# An antibody against the helical face of ribosomal protein uL29

The helical face of bacterial large ribosomal subunit protein uL29 poses a problem of mixed chemistry. Hydrophobic side chains lie among acidic, basic and neutral polar ones, so a binder has to cover the greasy patches without leaving the neighbouring polar groups buried and unpaired.

The target sequence was: MKISEIRNMTIDELNEKLTDTSKKLSQLKFNNSVQTIENPLEIKNLRRQLAKLKTILNEKNNTNGN

The starting antibody Fv was: VH: QVQLVQSGAEVKKPGSSVKVSCKASGGTLRDAITSWVRQAPGQGLEWMGWIFMDLGITNYAQKFQGRVIITADESSNTAYMELNSLKSEDTAVYYCAKHIVKRVRIGGGLKTTSSDIWGQGTMVTVSS VL: DIVLTQTPLSLPVSLGDQASISCRSSQSVVSSSGKNYLHWYLQKPGQSPKLLIYKASNRLSGVPDRFSGSGSGTDFTLKISRVEAEDLGVYFCSQTVQYSQITFGAGTKLELK

Backbone model:
Amino acid sequence: MKISEIRNMTIDELNEKLTDTSKKLSQLKFNNSVQTIENPLEIKNLRRQLAKLKTILNEKNNTNGN
Amino acid sequence: QVQLVQSGAEVKKPGSSVKVSCKASGGTLRDAITSWVRQAPGQGLEWMGWIFMDLGITNYAQKFQGRVIITADESSNTAYMELNSLKSEDTAVYYCAKHIVKRVRIGGGLKTTSSDIWGQGTMVTVSS
Amino acid sequence: DIVLTQTPLSLPVSLGDQASISCRSSQSVVSSSGKNYLHWYLQKPGQSPKLLIYKASNRLSGVPDRFSGSGSGTDFTLKISRVEAEDLGVYFCSQTVQYSQITFGAGTKLELK
């Protein structure tokens, strides 16, 4: 997912993305605590995606000077 | 069914801070973006920022950057908005609003619908 | 910032009249997916705003079909085909085309002559 795509998301699109990410992360953490089902790298990939989202969303939009 | 209930009216002095709460009943705030919007007497609506409670992610309007802090308590299903360094211009009704996005199957396709639920509003009066 | 300009600011009507309210944005409110992220709210006295129309033309469930929204890009219109007493109040347009900037029009007061 490109940075420009994240920055240009509507609030609806971002809401859906955050909800899906949160649900997937919760499901993977639950599966890991009681049983591991498959694709153990998916947790790592999802955490990386979440970190990227947080980095972009936590950018302090400060100036129009660019 | 979901209802947002906000804390009661407050009277504050200039230079102080206010923290308004917004609690959901009949549903949750955890899985959606919750915005804070204010309305000065006789004026229009002004967006202040939002939080996505489950991931603790916030975004603030440029005008309020540095003065507003939006937080949440997942265990109590409550969002908070704190506004610091109050001025008389901050006298307003403060609203929380939950953004609701649903995917609905309609005949031959999947459609995304948008809606929202607003709290009743909290009057904050800043007077010397 | 995307500025939304509503006209008129005050709209006196008689019950049963058709009402038309305009919202013009300073920039396009079309998302990358080609949808218009322009919405219409009604705020009755003493109440919080209530969403009527989302994404230019989609009525929320429970909103009467006398309300219709139209337009694209930067120019949008809300029409009420037969004004009823429960329709009186202040109408706002709003845009959410980007998550980091939500803006509202100044409002149009629909009131009895």
């Amino acid at each position: 997912m490109k940075i420009s795509e994240i920055r240009n998301m509507t609030i609806d699109e971002l809401n859906e993305k955050l909800t899906d990410t949160s649900k997937k992360l919760s499901q993977l953490k639950f599966n890991n605590s009681v049983q591991t089902i498959e694709n153990p790298l998916e947790i790592k990939n999802l955490r990386r995606q979440l970190a990227k989202l947080k980095t972009i969303l936590n950018e302090k939009n400060n100036t129009n000077g660019n | 069914q979901v209802q947002l209930v906000q804390s009661g009216a407050e009277v504050k002095k200039p230079g102080s801070s206010v923290k308004v709460s917004c609690k959901a009943s009949g549903g949750t705030l955890r899985d959606a973006i919750t915005s804070w919007v204010r309305q000065a007497p006789g004026q229009g609506l002004e967006w202040m920022g939002w939080i996505f409670m489950d991931l603790g992610i916030t975004n603030y309007a440029q005008k309020f950057q540095g003065r507003v802090i939006i937080t949440a308590d997942e265990s109590s299903n409550t969002a908070y908005m704190e506004l610091n360094s109050l001025k008389s211009e901050d006298t307003a009704v403060y609203y929380c609003a939950k953004h609701i996005v649903k995917r609905v199957r309609i005949g031959g396709g999947l459609k995304t619908t948008s809606s929202d639920i607003w709290g009743q509003g909290t009057m904050v009066t800043v007077s010397s | 910032d995307i500025v939304l300009t509503q006209t008129p600011l005050s709209l006196p009507v008689s019950l049963g009249d058709q009402a038309s309210i305009s919202c013009r944005s300073s920039q396009s409110v079309v998302s990358s997916s080609g949808k218009n992220y322009l919405h219409w709210y009604l705020q009755k006295p003493g109440q919080s705003p209530k969403l009527l129309i989302y994404k230019a033309s989609n009525r929320l469930s429970g909103v009467p079909d006398r309300f219709s929204g139209s337009g694209s890009g930067t120019d949008f219109t809300l029409k009420i085909s037969r004004v009823e007493a429960e329709d009186l109040g202040v109408y706002f347009c709003s845009q959410t085309v980007q998550y980091s900037q939500i803006t509202f029009g100044a409002g149009t007061k629909l009131e009895l002559k």

Residues are numbered sequentially along each chain, not by an antibody convention. All structures and binding outcomes here were computational predictions, and none was measured. Each candidate was made from the best design so far, called the parent, and compared with it.

## The light-chain loops and the heavy-chain rim

The first candidate, light-chain Y99->S in CDR-L3, was predicted to weaken binding. The tyrosine had lain against target R7, M9, I11, L14 and L57, while its backbone hydrogen-bonded to that of M9. Serine kept this bond and added another to the M9 backbone, but no longer reached R7 or L57. Heavy-chain I57 also lost touch with target L57. New hydrogen bonding apparently did not repay the lost coverage, and the tyrosine stayed.

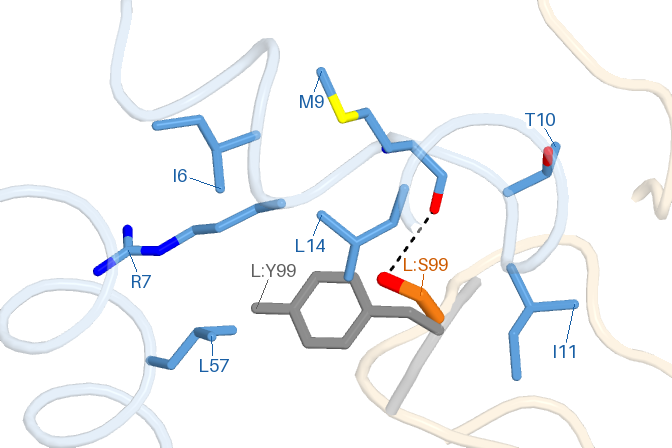
Light-chain Y99->S near target M9, I11 and L14, with the old side chain gray, the new one orange and target residues blue. Only one of the repeated predictions is pictured each time, with dashes for its possible hydrogen bonds; the description keeps to bonds found in a majority of the models.

Heavy-chain D31->Q in CDR-H1, together with V101->H in CDR-H3, left predicted binding about level. Q31 retained the backbone hydrogen bond to target T19, added one to S22 and touched K23. H101 hydrogen-bonded to target N15 and reached T19, but gave up the valine's contact with D12, while heavy-chain H99 lost target I11. Gains and losses may have cancelled, and neither mutation was kept.

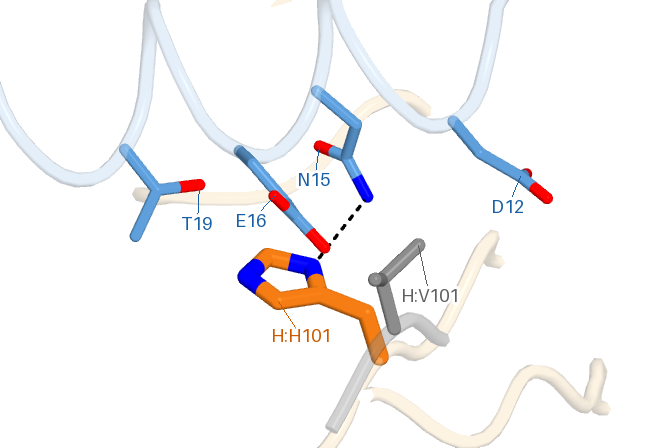
Heavy-chain V101->H beside target D12, N15, E16 and T19.

With heavy-chain I57->S in CDR-H2, the candidate scored far below the parent and was dropped. Isoleucine had rested against target K54 and L57, a natural fit because the stem of a lysine is hydrocarbon, like a leucine. The variant could not be placed reliably on the target, so the loss of that nonpolar cover was only a likely explanation.

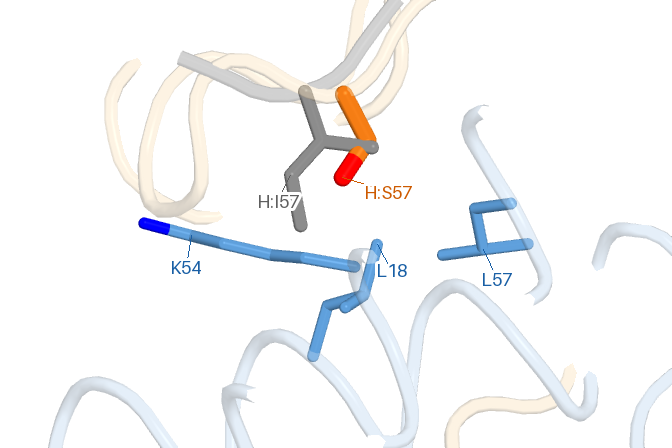
Heavy-chain I57->S, laid onto the parent's pose near target L18, K54 and L57.

## Around the target's acidic patch

Light-chain Y37->R in CDR-L1 was predicted to weaken binding greatly. The tyrosine had sat against target T10 and D12. Although arginine could in principle pair with that aspartate, no trustworthy binding arrangement emerged. The flat ring may have offered a fit that a flexible, charged side chain could not reproduce, so Y37 remained.

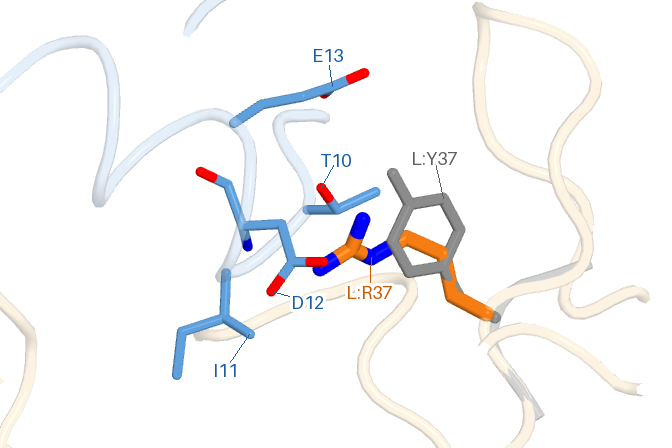
Light-chain Y37->R, laid onto the parent's pose beside target T10, D12 and E13.

Heavy-chain T112->R in CDR-H3 was predicted to strengthen binding. Threonine had only grazed target E16, whereas the longer arginine lay against it and formed a salt bridge. This probably helped because it added a complementary charge at a position that had been contributing little. The candidate became the parent.

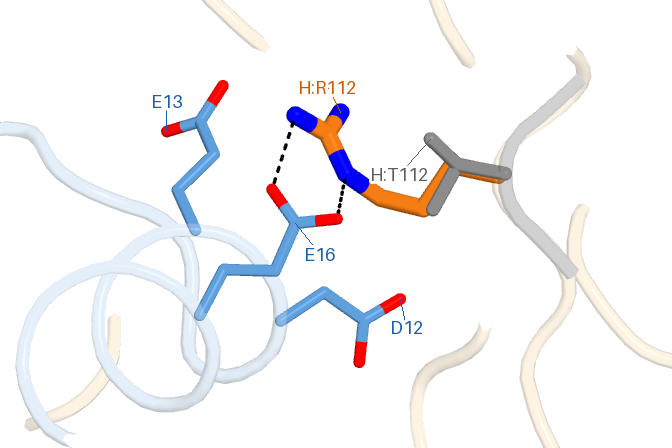
Heavy-chain T112->R near target D12, E13 and E16.

The candidate carrying heavy-chain R112->Y scored far below this parent. Tyrosine could not supply the salt bridge to target E16, and the modelled complex became too uncertain to interpret. Charge alone seemed an incomplete explanation, since the neutral threonine had been tolerated, and the rigid ring may also have fitted poorly. Arginine was retained.

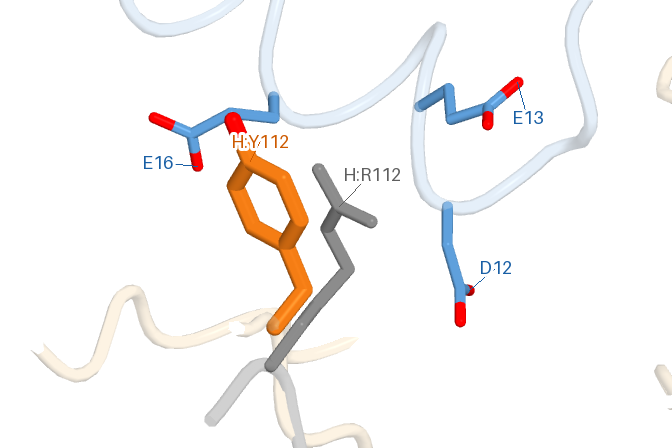
Heavy-chain R112->Y near target D12, E13 and E16.

## Across the target's helices

Combining heavy-chain L55->F in CDR-H2 with the reversion R112->T made little difference to predicted binding. Leucine had contacted target L18, S22 and L50, and phenylalanine extended that reach to T21 and L25. The reversion meanwhile removed the salt bridge to target E16. This candidate differed from the starting design only by F55, yet matched the improved parent, which suggested that the broader ring was worth roughly as much as the arginine. The parent was unchanged.

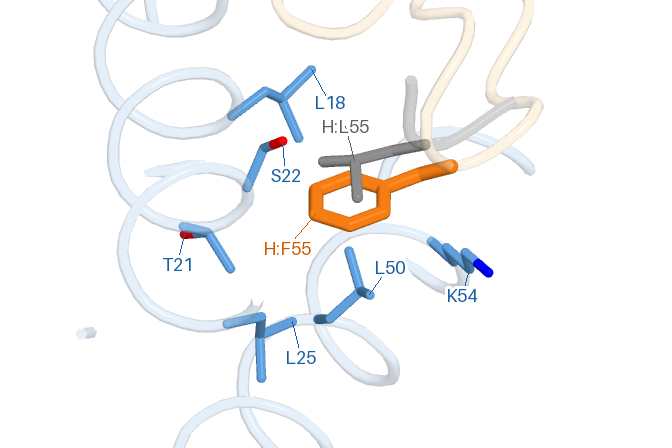
Heavy-chain L55->F among target L18, T21, S22, L25 and L50.

Heavy-chain D31->Y and L55->F together scored above the parent. F55 again spread onto target T21 and L25, this time with heavy-chain R112 in place. Y31 preserved the backbone bond to target T19 and added contact with S22 and K23. Elsewhere, heavy-chain W50 traded target L18 for I11, and V101 lost target E16. The previous candidate supported a benefit from F55, but the tyrosine's share was not isolated. Both mutations were carried forward.

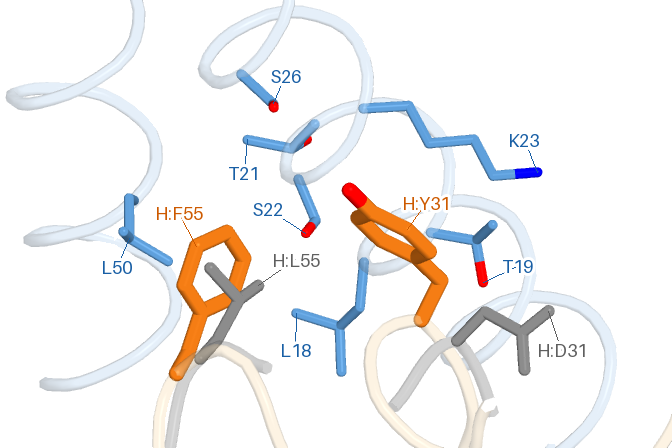
Heavy-chain L55->F and D31->Y near target L18, T19, S22, K23 and L50.

Predicted binding weakened with heavy-chain H99->T in CDR-H3. Histidine had leaned on target I11 and made a backbone hydrogen bond to N15, while threonine merely brushed D12 and N15. Heavy-chain V101 and S114 also lost their contacts with target D12. The histidine therefore seemed to help position its loop as well as touch the target, and it stayed.

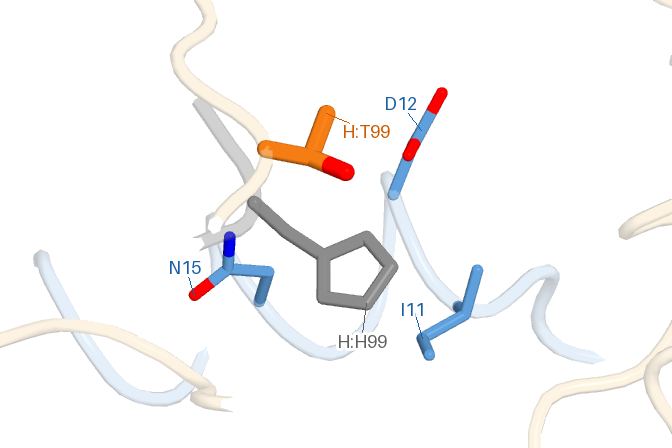
Heavy-chain H99->T beside target I11, D12 and N15.

## CDR-H2, CDR-L3 and the edge near target K60

A candidate pairing heavy-chain T58->I in CDR-H2 with light-chain Y99->S scored below the parent and was set aside. Heavy-chain position 58 kept its backbone hydrogen bond to target N61. Light-chain S99 held the backbone bond to target M9, touched L14 and hydrogen-bonded to K60, but lacked the tyrosine's contacts with R7, I11 and L57. Since this serine had already been unfavorable alone, it was the likelier cause.

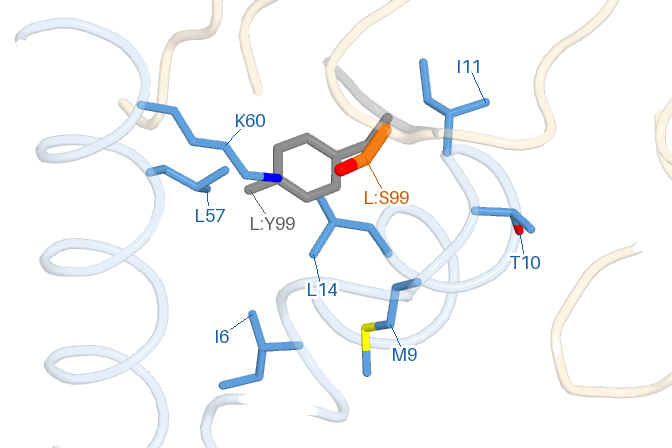
Light-chain Y99->S near target M9, I11, L14, L57 and K60.

Heavy-chain F55->M with T58->G was predicted to weaken binding. Methionine reached target S22 and L50 but left L18, T21 and L25. Glycine maintained the backbone bond to target N61, though it may have loosened the loop. Contacts shifted elsewhere too, including loss of the bond between heavy-chain H99 and target N15. Reduced coverage at position 55 was a plausible cause, but the mutations could not be separated, and neither was adopted.

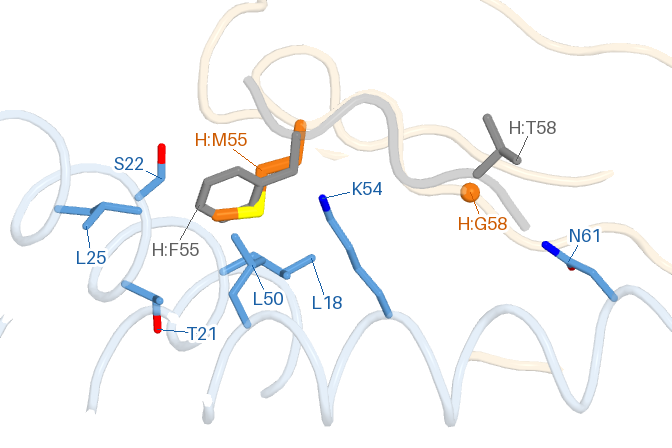
Heavy-chain F55->M and T58->G with target L18, S22, L25, L50 and N61.

Heavy-chain T58->I alongside light-chain S100->T in CDR-L3 scored about the same as the parent, which stayed in place. The bond to target N61 survived again, as one made through the backbone can. Light-chain T100 only skimmed target K60, which serine had contacted more fully. Light-chain Y99 also lost K60, while light-chain I102 gained target I11. These exchanges appeared to matter little overall.

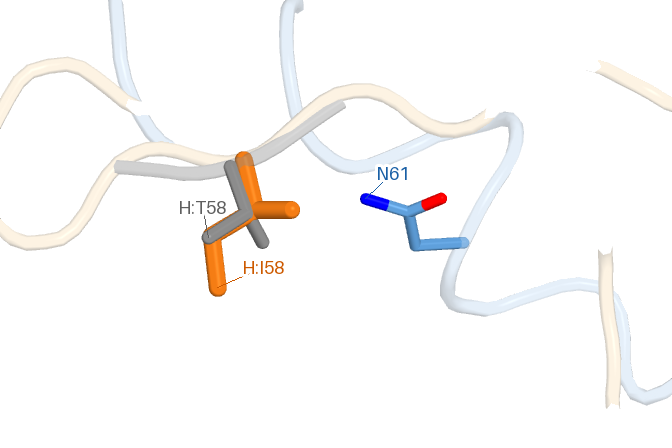
Heavy-chain T58->I beside target N61.

## Around target I11 and its flanks

Heavy-chain I33->S in CDR-H1, combined with light-chain Y99->N, scored far below the parent and was discarded. Both original residues had contacted target I11, with the isoleucine also meeting N15 and the tyrosine spanning R7 to K60. The variant had no dependable placement. Smaller polar side chains probably left the hydrophobic patch poorly covered, although the cost could not be divided between them.

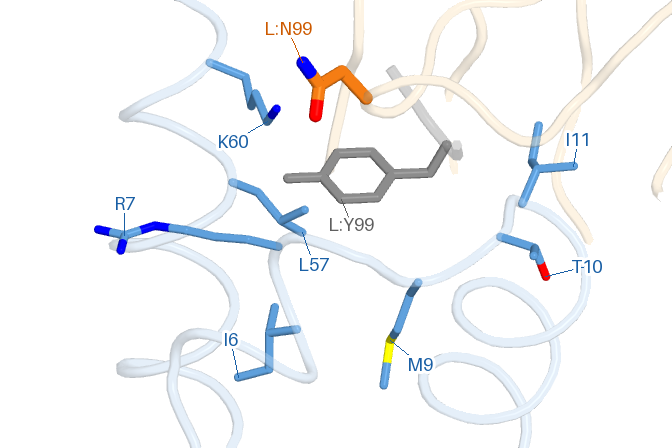
Light-chain Y99->N, laid onto the parent's pose near target R7, M9, I11 and L57.

Light-chain S100->W was predicted to strengthen binding and gave the next parent. Like serine, tryptophan contacted target K60, but its broad ring may have covered the lysine's stem better. Heavy-chain N59 gained a hydrogen bond to the backbone of target L57. Light-chain I102 also met target I11, though that had happened in candidates that did not improve. The contacts only partly explained the gain.

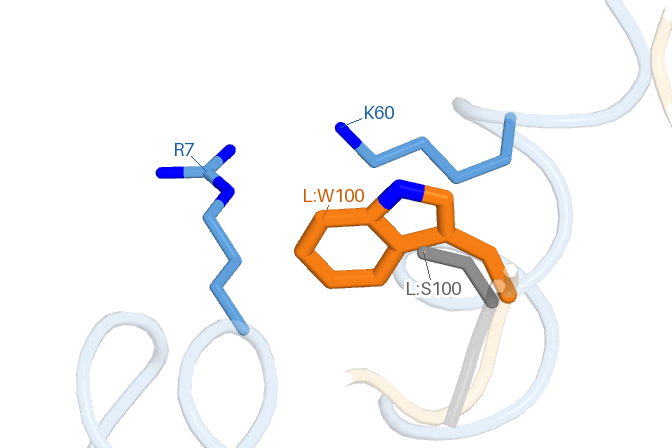
Light-chain S100->W near target R7 and K60.

A large drop in predicted binding followed light-chain Y99->L. Of the tyrosine's partners, leucine retained only target L14, losing even the backbone bond to M9 that serine had preserved. Heavy-chain N59, Y60 and H99 also lost their contacts with target L57, N61 and I11, respectively. Hydrophobicity alone evidently was not enough, and the tyrosine's shape and reach probably helped seat both chains. Y99 was kept.

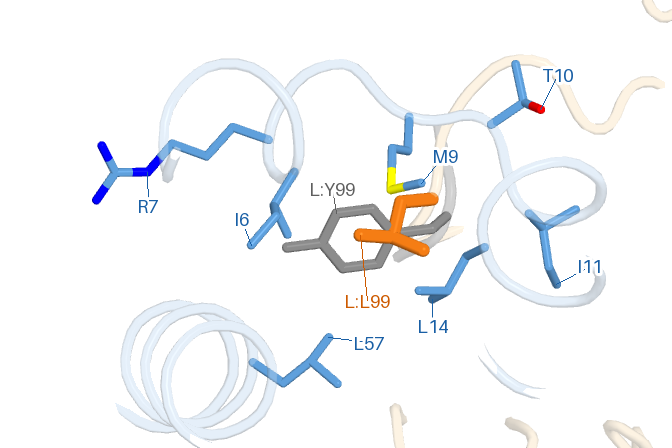
Light-chain Y99->L near target R7, M9, I11, L14 and L57.

Heavy-chain I33->R scored far below the parent and was not adopted. Isoleucine had fitted against target I11 and N15, with a backbone hydrogen bond to N15. The arginine variant gave no reliable model of the complex, but a long, charged side chain would plausibly have been hard to accommodate in this partly hydrophobic spot.

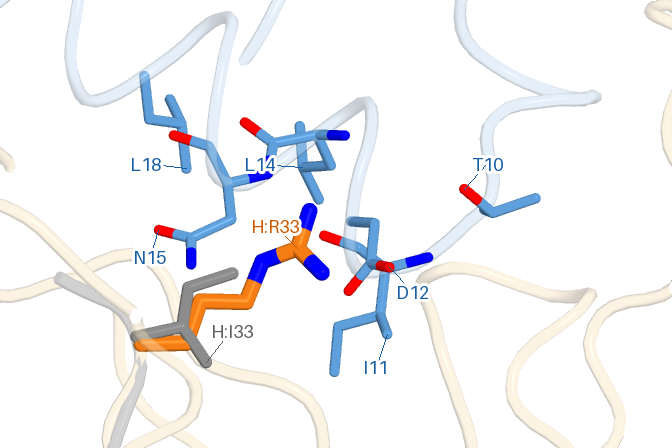
Heavy-chain I33->R, laid onto the parent's pose near target I11, L14, N15 and L18.

## The assembled interface

The best design carried heavy-chain D31->Y, L55->F and T112->R, plus light-chain S100->W. It scored far above the starting design, and its interface was predicted with confidence.

Its sequence was: VH: QVQLVQSGAEVKKPGSSVKVSCKASGGTLRYAITSWVRQAPGQGLEWMGWIFMDFGITNYAQKFQGRVIITADESSNTAYMELNSLKSEDTAVYYCAKHIVKRVRIGGGLKRTSSDIWGQGTMVTVSS VL: DIVLTQTPLSLPVSLGDQASISCRSSQSVVSSSGKNYLHWYLQKPGQSPKLLIYKASNRLSGVPDRFSGSGSGTDFTLKISRVEAEDLGVYFCSQTVQYWQITFGAGTKLELK

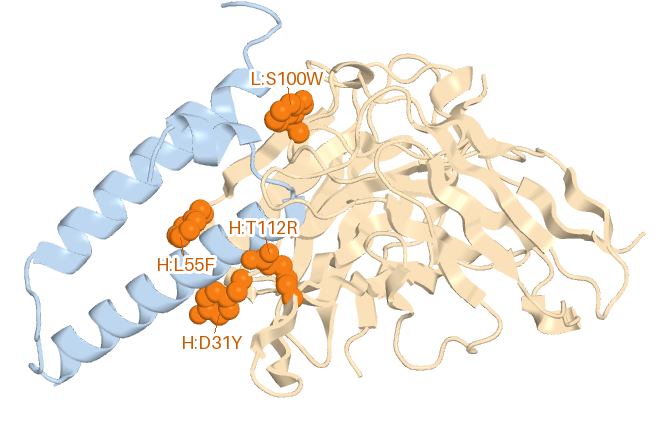
The whole final complex, with the target pale blue, the binder pale orange and side chains that differ from the start as orange spheres.

## What this target wants from a binder

The predictions favored close coverage of the target's hydrophobic patches. Around target I11 and L14, that meant tyrosine at light-chain 99, a compact nonpolar isoleucine at heavy-chain 33 and histidine at heavy-chain 99, with light-chain Y37 against neighbouring T10 and D12. Heavy-chain 55 favored an aromatic ring spanning target L18, L25 and L50, and heavy-chain 57 a hydrophobic side chain against K54 and L57.

At the edges, the predictions favored arginine at heavy-chain 112, joining R103 in pairing with target E16, and tryptophan at light-chain 100 beside target K60. Heavy-chain Y31 was compatible, though its separate benefit was unresolved. Heavy-chain 58, which bonded through its backbone, appeared more permissive.

The predictions argued against shrinking the central side chains, even in exchange for hydrogen bonds, and against substituting leucine for light-chain Y99 or putting tyrosine at heavy-chain 112. They also disfavored arginine at light-chain 37 and heavy-chain 33. Added positive charge was predicted to help where it reached a carboxylate without displacing a well-fitted side chain.